Side-chain changes in a minibinder against a DUF5615 domain-containing protein

The target, a DUF5615 domain-containing protein from Acidobacteriota, or possibly one domain of it: MSARKLKVLADENIPGHICKWLKGLRRIDLKTVREAQLAGQEDSKVVAYARDQKRIVLAGDKAFSEQNYTVCTHPGIINVSKLNAKPQTCQEKLSRLLAKARKQVGHNVIHLHESHICVVRLGNKKETLPYK

The starting binder, a minibinder of 70 residues: QKSLAELKKEYVRAYYEKNKDGLENMLAKNRKKGASKAKLAQIRRQFVAESKVIAEDKFDDMVEDYRAAQ

Backbone model:
């Protein structure tokens, strides 16, 4: 039985090897901003498209997430900008998030750190989760 | 016996109560910045509306998951 796939939109800053790895996962439906013909567009247009398509945004830009708090502006955001210099670590931590905390991504802003997951919930309520 | 509509309303209320400390923190922060009474009321209304949208979506997902498991 096919479980419901998590629909994801990857922004321009996500490395190609991570996009390729995500497309290989059975429980992920990945689209890139290039495939959506949004390359070079403002973050607001990317978020609006993601909201309309009910896709979680996978973002690599530090500023992308800080101004997109409300549910009316985004469907959920996973920000990996703190791991930009460590692409193998980024893939590993993203894999752990998707395996153990998949239900945490909807309507929340998630920042992946090397040592922990920061979840920003309704009301700007911050919570720290471990990867294990 | 409660209907799905009644259960959904209960879930929405419970979700708000679970998260209302976030609202109080936002209100307190904005009061310190000198926000008007109108601004604070807007923040409260927006939080309530957002809480309801999120809770309803989560409840619908739970119902859909339950039905798919049948």

The site consisted mostly of loops. It included the target's partly helical stretch from Y69 to H74, its H107, and its segment from L122 to N124, along with its basic residues R4, R51 and K54.

The starting binder presented two helices. From helix 1, N19 touched target L122, M26 lay against target G123, and D21 formed a salt bridge with target K125. From helix 2, F47 covered target L122 and G123, E50 met target V71, I54 rested on target H107 and L122, and D57 hydrogen bonded to that same histidine.

All structures and outcomes here were computed predictions, untested by experiment. Each variant was made from the best design so far and compared with it, and every change was in the binder.

M26->D, in helix 1, was predicted to have little effect on binding. Methionine had rested on target G123, whereas the shorter aspartate only grazed G123 and N124, and binder E50 lost its contact with target V71. Those contacts apparently contributed little. The starting design was kept.

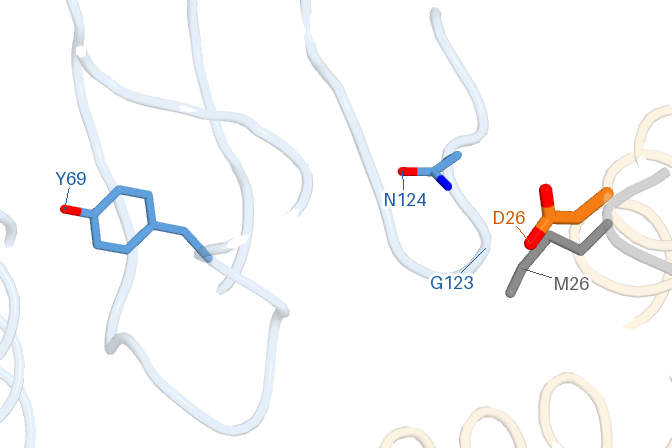
M26->D, with the old side chain in gray, the new one in orange, and target Y69, G123 and N124 in blue. Only one of the repeated predictions is pictured each time, with dashes for its possible hydrogen bonds; the discussion ignores those that don't recur across predictions.

With F47->K and E50->W swapped into helix 2, the design ended up a far weaker predicted binder. It could no longer be placed reliably on the target, so there were no new contacts to read. A charge had replaced the ring on target L122 and G123, and a bulky ring had replaced the glutamate by target V71. Either could have been responsible.

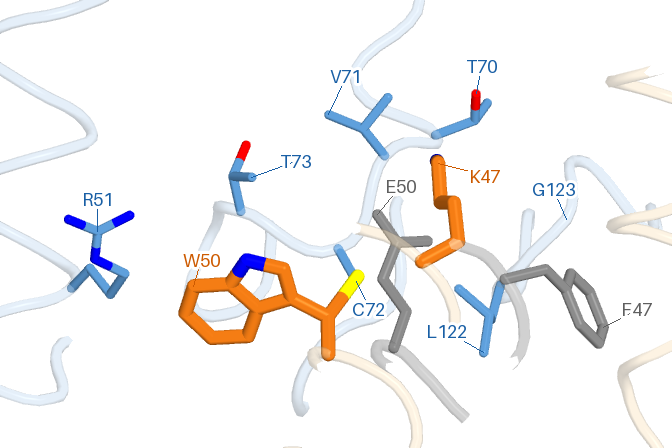
F47->K and E50->W, with target R51, T70 to T73, L122 and G123.

The modelled interface after F47->V alone was plausibly less stable, and the binder's position was again uncertain. Valine is hydrophobic too, but it is shorter and less suited to a helix, and it probably could not cover target L122 and G123 as phenylalanine had.

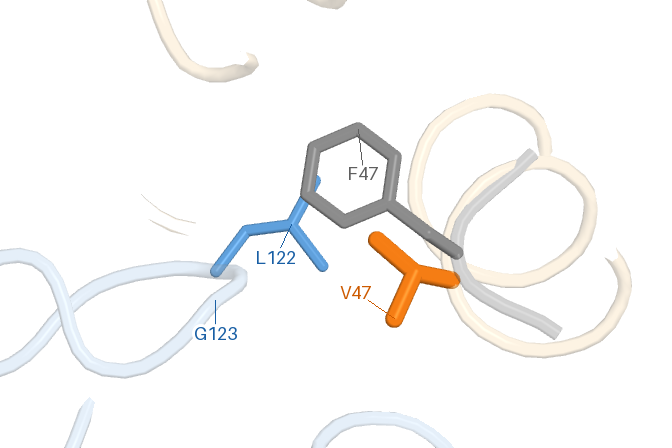
F47->V, with target L122 and G123.

M26->W in helix 1 and E64->W in helix 2 together improved predicted binding. Binder W26 kept the contact with target G123 and extended it to N124, while W64 lay against target R4, which the glutamate had scarcely reached. The salt bridge from binder D21 to target K125 disappeared. Broad rings can cover exposed backbone and the flat end of an arginine, which may have outweighed that loss, though neither change could be credited alone. This became the best design so far.

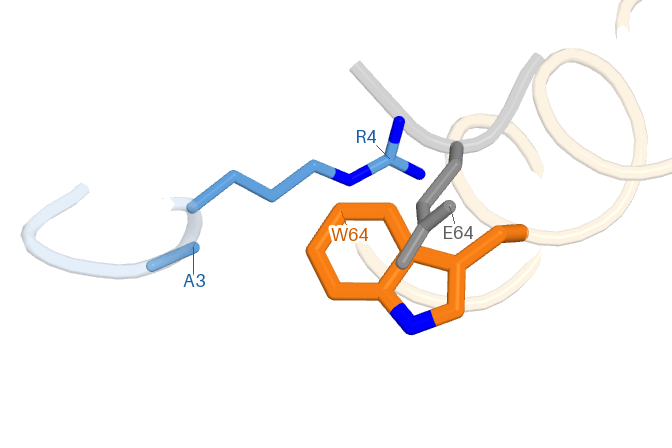
E64->W, with target A3 and R4.

Swapping in W26->Q and D57->Y left a binder expected to be weaker. Q26 made only a glancing contact with target G123. In helix 2, D57 had formed a salt bridge with target K54 and a hydrogen bond to target H107; tyrosine leaned on target G106 and H107 but made neither bond. Binder I54 also traded target H107 for V71. A new salt bridge from binder D65 to target K103 apparently did not make up for these losses.

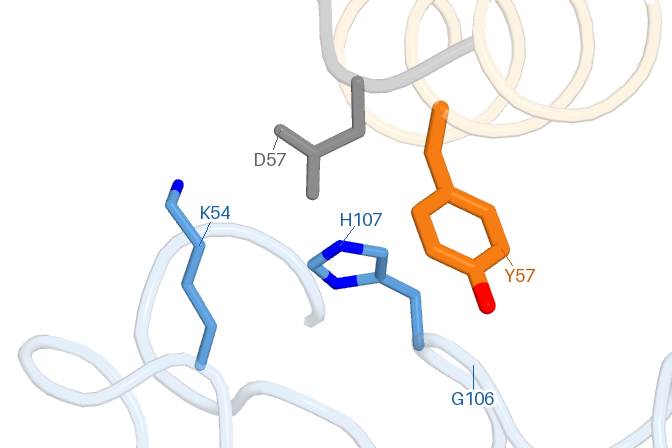
D57->Y, with target K54, G106 and H107.

After E50->V, the computed interface was plausibly less stable. In the best design so far, E50 sat against target T73. Valine met target C72 and L122 instead, and the binder shifted, bringing its W26 onto target V71 and taking its N19 off target L122. The new nonpolar contacts may have come at the price of a poorer overall fit.

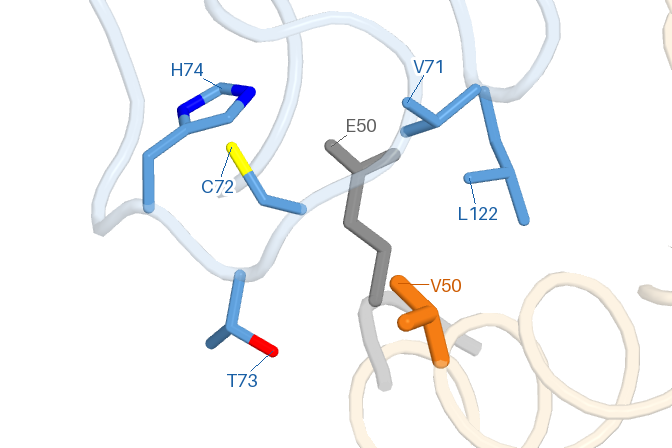
E50->V, with target V71 to H74 and L122.

Q46->E, in helix 2, weakened predicted binding. Glutamine had lain against target T70, and glutamate hardly reached it. The two are almost the same shape, so the likely cause was the added charge or the loss of the amide's ability to donate hydrogen bonds.

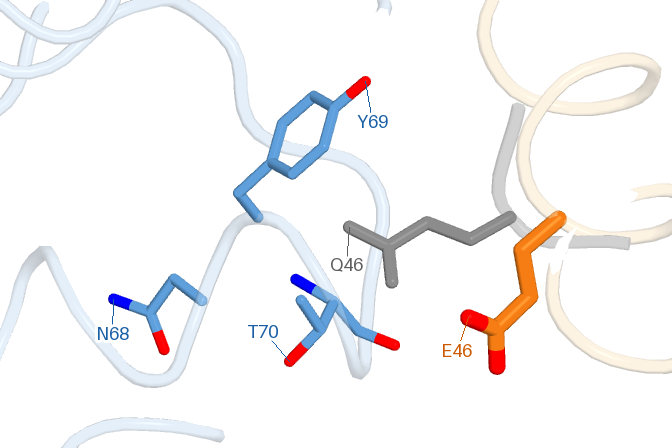
Q46->E, with target N68, Y69 and T70.

With I54->L and D61->L in helix 2, the binder came out far weaker in the prediction and had no dependable placement. I54 had spanned target H107 and L122, and D61 had paired with target R4. Leucine altered the branching at one position and removed the charge at the other, and the two effects could not be separated.

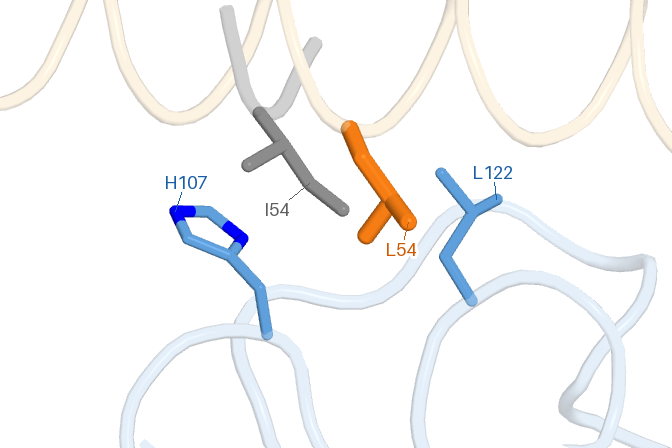
I54->L, with target H107 and L122.

The predicted interface after I54->Q was plausibly less stable. Glutamine touched target H107 and L122 just as isoleucine had, so the contacts did not explain the result. One possibility is that a polar amide was less comfortable against a leucine and a histidine ring.

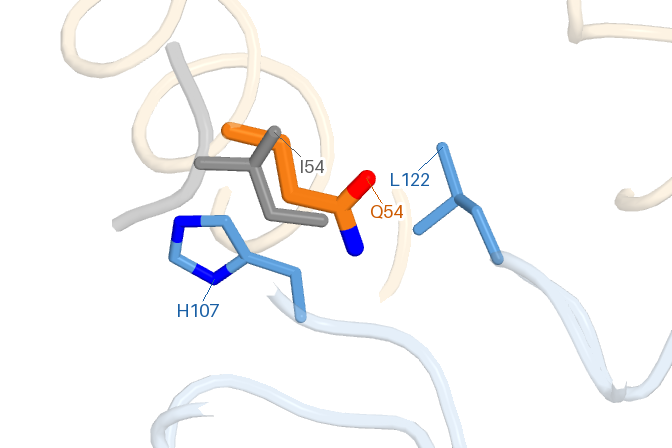
I54->Q, with target H107 and L122.

D57->W was predicted to weaken binding greatly, and no clear bound arrangement emerged. Tryptophan could not reproduce the aspartate's charge pairing with target K54 or accept a hydrogen bond from target H107, and it also needed much more room.

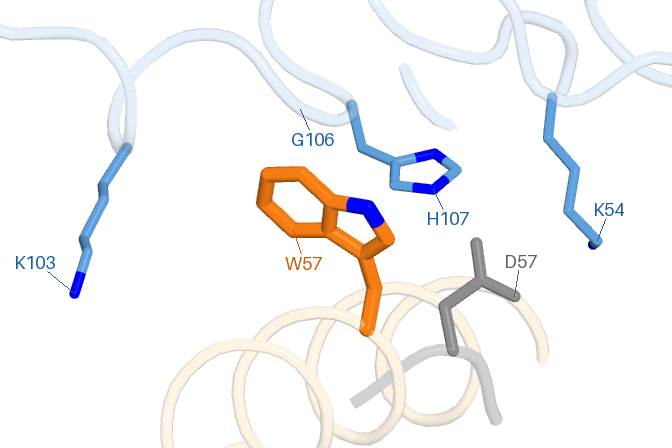
D57->W, with target K54, K103, G106 and H107.

Swapping in D57->A also gave a far weaker predicted binder. Alanine still touched target H107, but the hydrogen bond and the salt bridge to target K54 were gone. Since a small replacement fared badly as well as the large ones, the aspartate's polar bonds probably mattered more than any crowding.

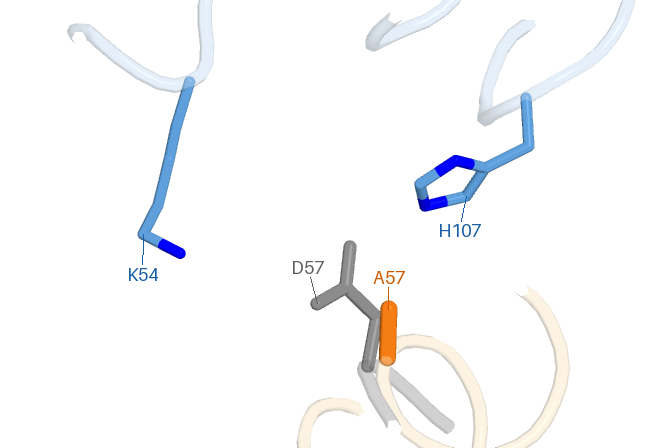
D57->A, with target K54 and H107.

The modelled interface after E50->Q was plausibly far more stable. Glutamine stayed on target T73, reached target L122, and hydrogen bonded to the backbone of target H74. One helical turn away, binder Q46 gained hydrogen bonds to the backbone of target Y69 and C72. An amide can donate to a backbone carbonyl, which a charged glutamate cannot. Taken with Q46->E, this suggested that this stretch of the target preferred neutral amides to acids. The variant became the best design so far.

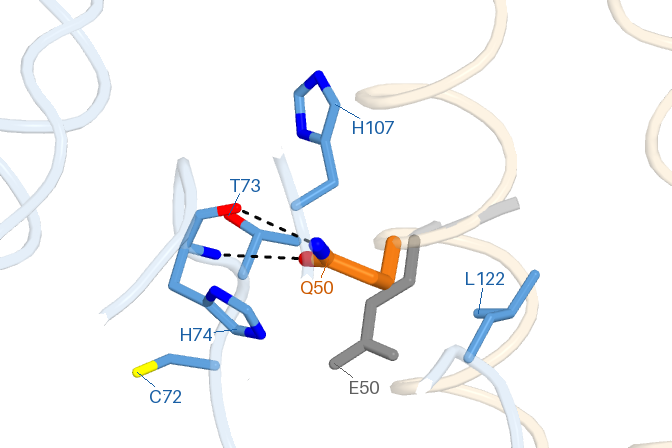
E50->Q, with target C72, T73, H74, H107 and L122.

V53->L and W64->E, both in helix 2, improved predicted binding. Valine had touched target T73, while the longer leucine lay against target R51 and H74. The restored E64 formed a salt bridge with target R4, and binder D61 lost its own bridge to that arginine. The gain could have come from either change, but it showed that tryptophan at 64 was dispensable in this setting. Both changes were carried forward.

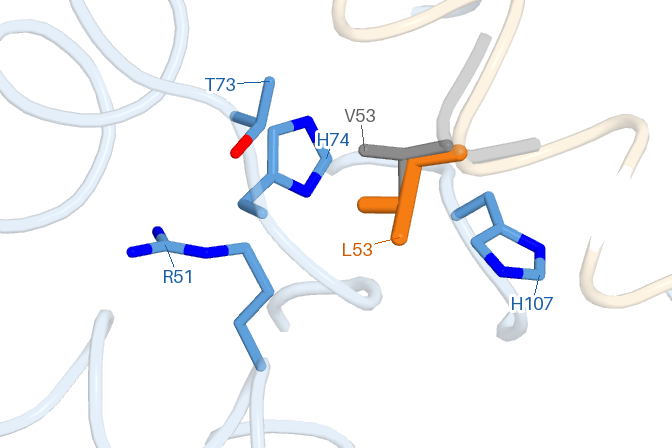
V53->L, with target R51, T73, H74 and H107.

With F47->I and A49->N swapped into helix 2, the binder was expected to be far weaker. Isoleucine only brushed target L122 and missed G123, while position 49 remained at the fringe of target T73. Binder W26 left target T70, Q46 lost its bond to target Y69, and D60 lost a salt bridge to target K54, although binder L23 gained target L122 and D61 paired again with target R4. Loss of the ring would fit the result for F47->V, but the asparagine could have contributed.

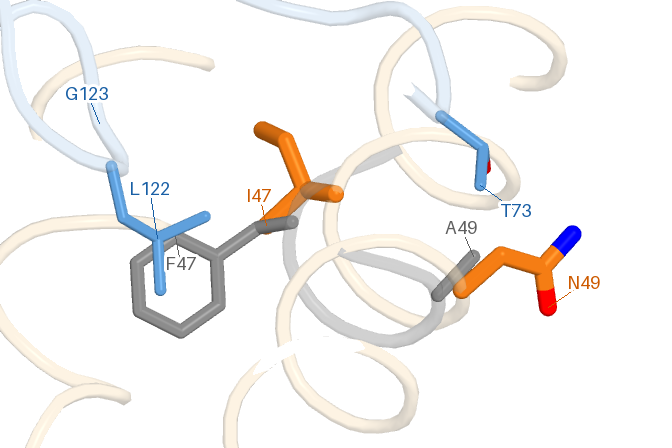
F47->I and A49->N, with target T73, L122 and G123.

After Q50->L, the computed interface was plausibly far less stable, and the binder's placement became unreliable. Leucine is close to glutamine in size, but its side chain could not hydrogen bond to the backbone of target H74. As with valine earlier, hydrophobic bulk alone seemed a poor match here.

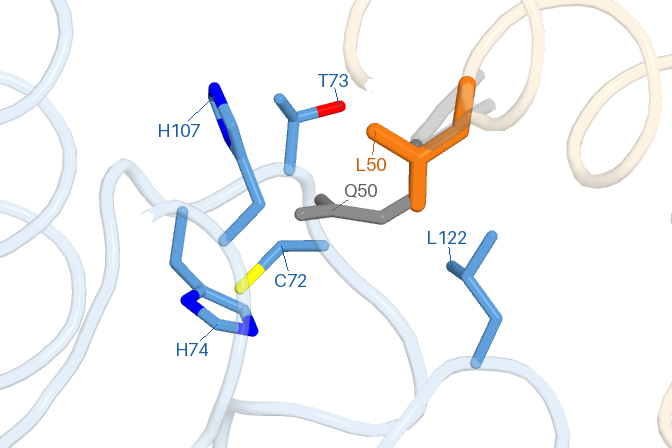
Q50->L, with target C72, T73, H74, H107 and L122.

S51->A, in helix 2, had no appreciable effect on predicted binding. Both side chains touched target L122, so the serine hydroxyl seemed unnecessary. A new hydrogen bond from binder Q42 to the backbone of target T70 brought no evident benefit, and the serine was retained.

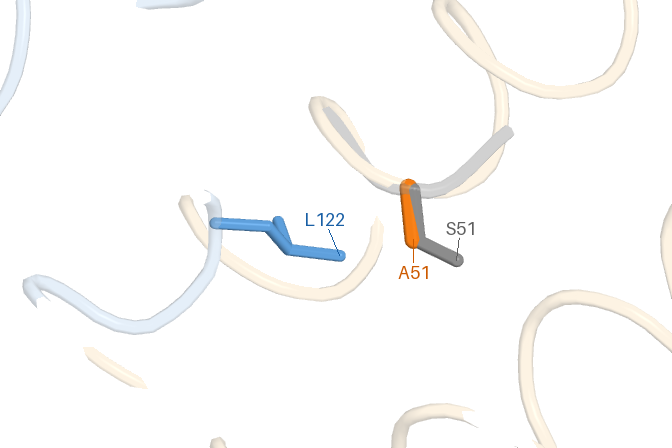
S51->A, with target L122.

Swapping in D61->W produced a far weaker predicted binder. Tryptophan lay against target R4 as the aspartate had, but the neighbouring binder D60 lost its salt bridge to target K54. The ring may have disturbed that pairing, and it also removed a negative charge beside a basic part of the target. The change was not kept.

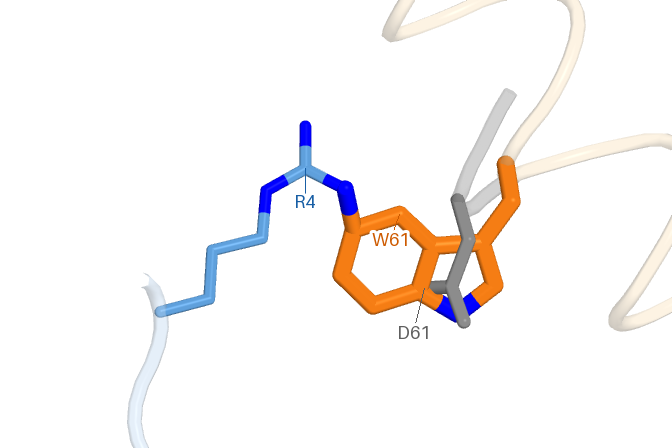
D61->W, with target R4.

The best design overall carried M26->W, E50->Q and V53->L. It was predicted to bind far better than the start, with a confidently modelled interface.

Its sequence: QKSLAELKKEYVRAYYEKNKDGLENWLAKNRKKGASKAKLAQIRRQFVAQSKLIAEDKFDDMVEDYRAAQ

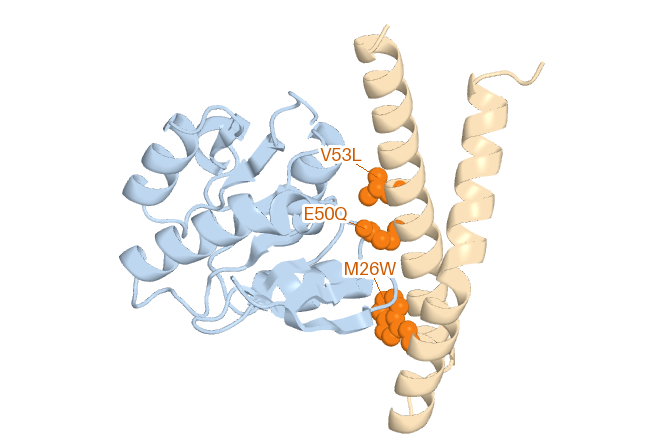
The final complex, with the target in pale blue, the binder in pale orange, and side chains that differ from the start as orange spheres.

The predictions favored an interface carried mainly by helix 2. At binder positions 46 and 50 they favored glutamines, whose amides bonded to the backbone of target Y69, C72 and H74. Beside these they favored hydrophobic cover for target L122, with phenylalanine at binder position 47 and isoleucine at 54. Farther along they favored acids, most clearly D57 against target H107, with D60 facing target K54 and D61, E64 and D65 gathered around target R4. Binder W26 over target T70, G123 and N124, and L53 against target R51 and H74, belonged to improved designs, though each arrived with a second change. Binder position 51 accepted either serine or alanine.

The predictions argued against acids at binder positions 46 and 50, a purely hydrophobic residue at 50, a smaller branched residue at 47, a polar amide at 54, and trading the aspartates at 57 or 61 for nonpolar or aromatic side chains.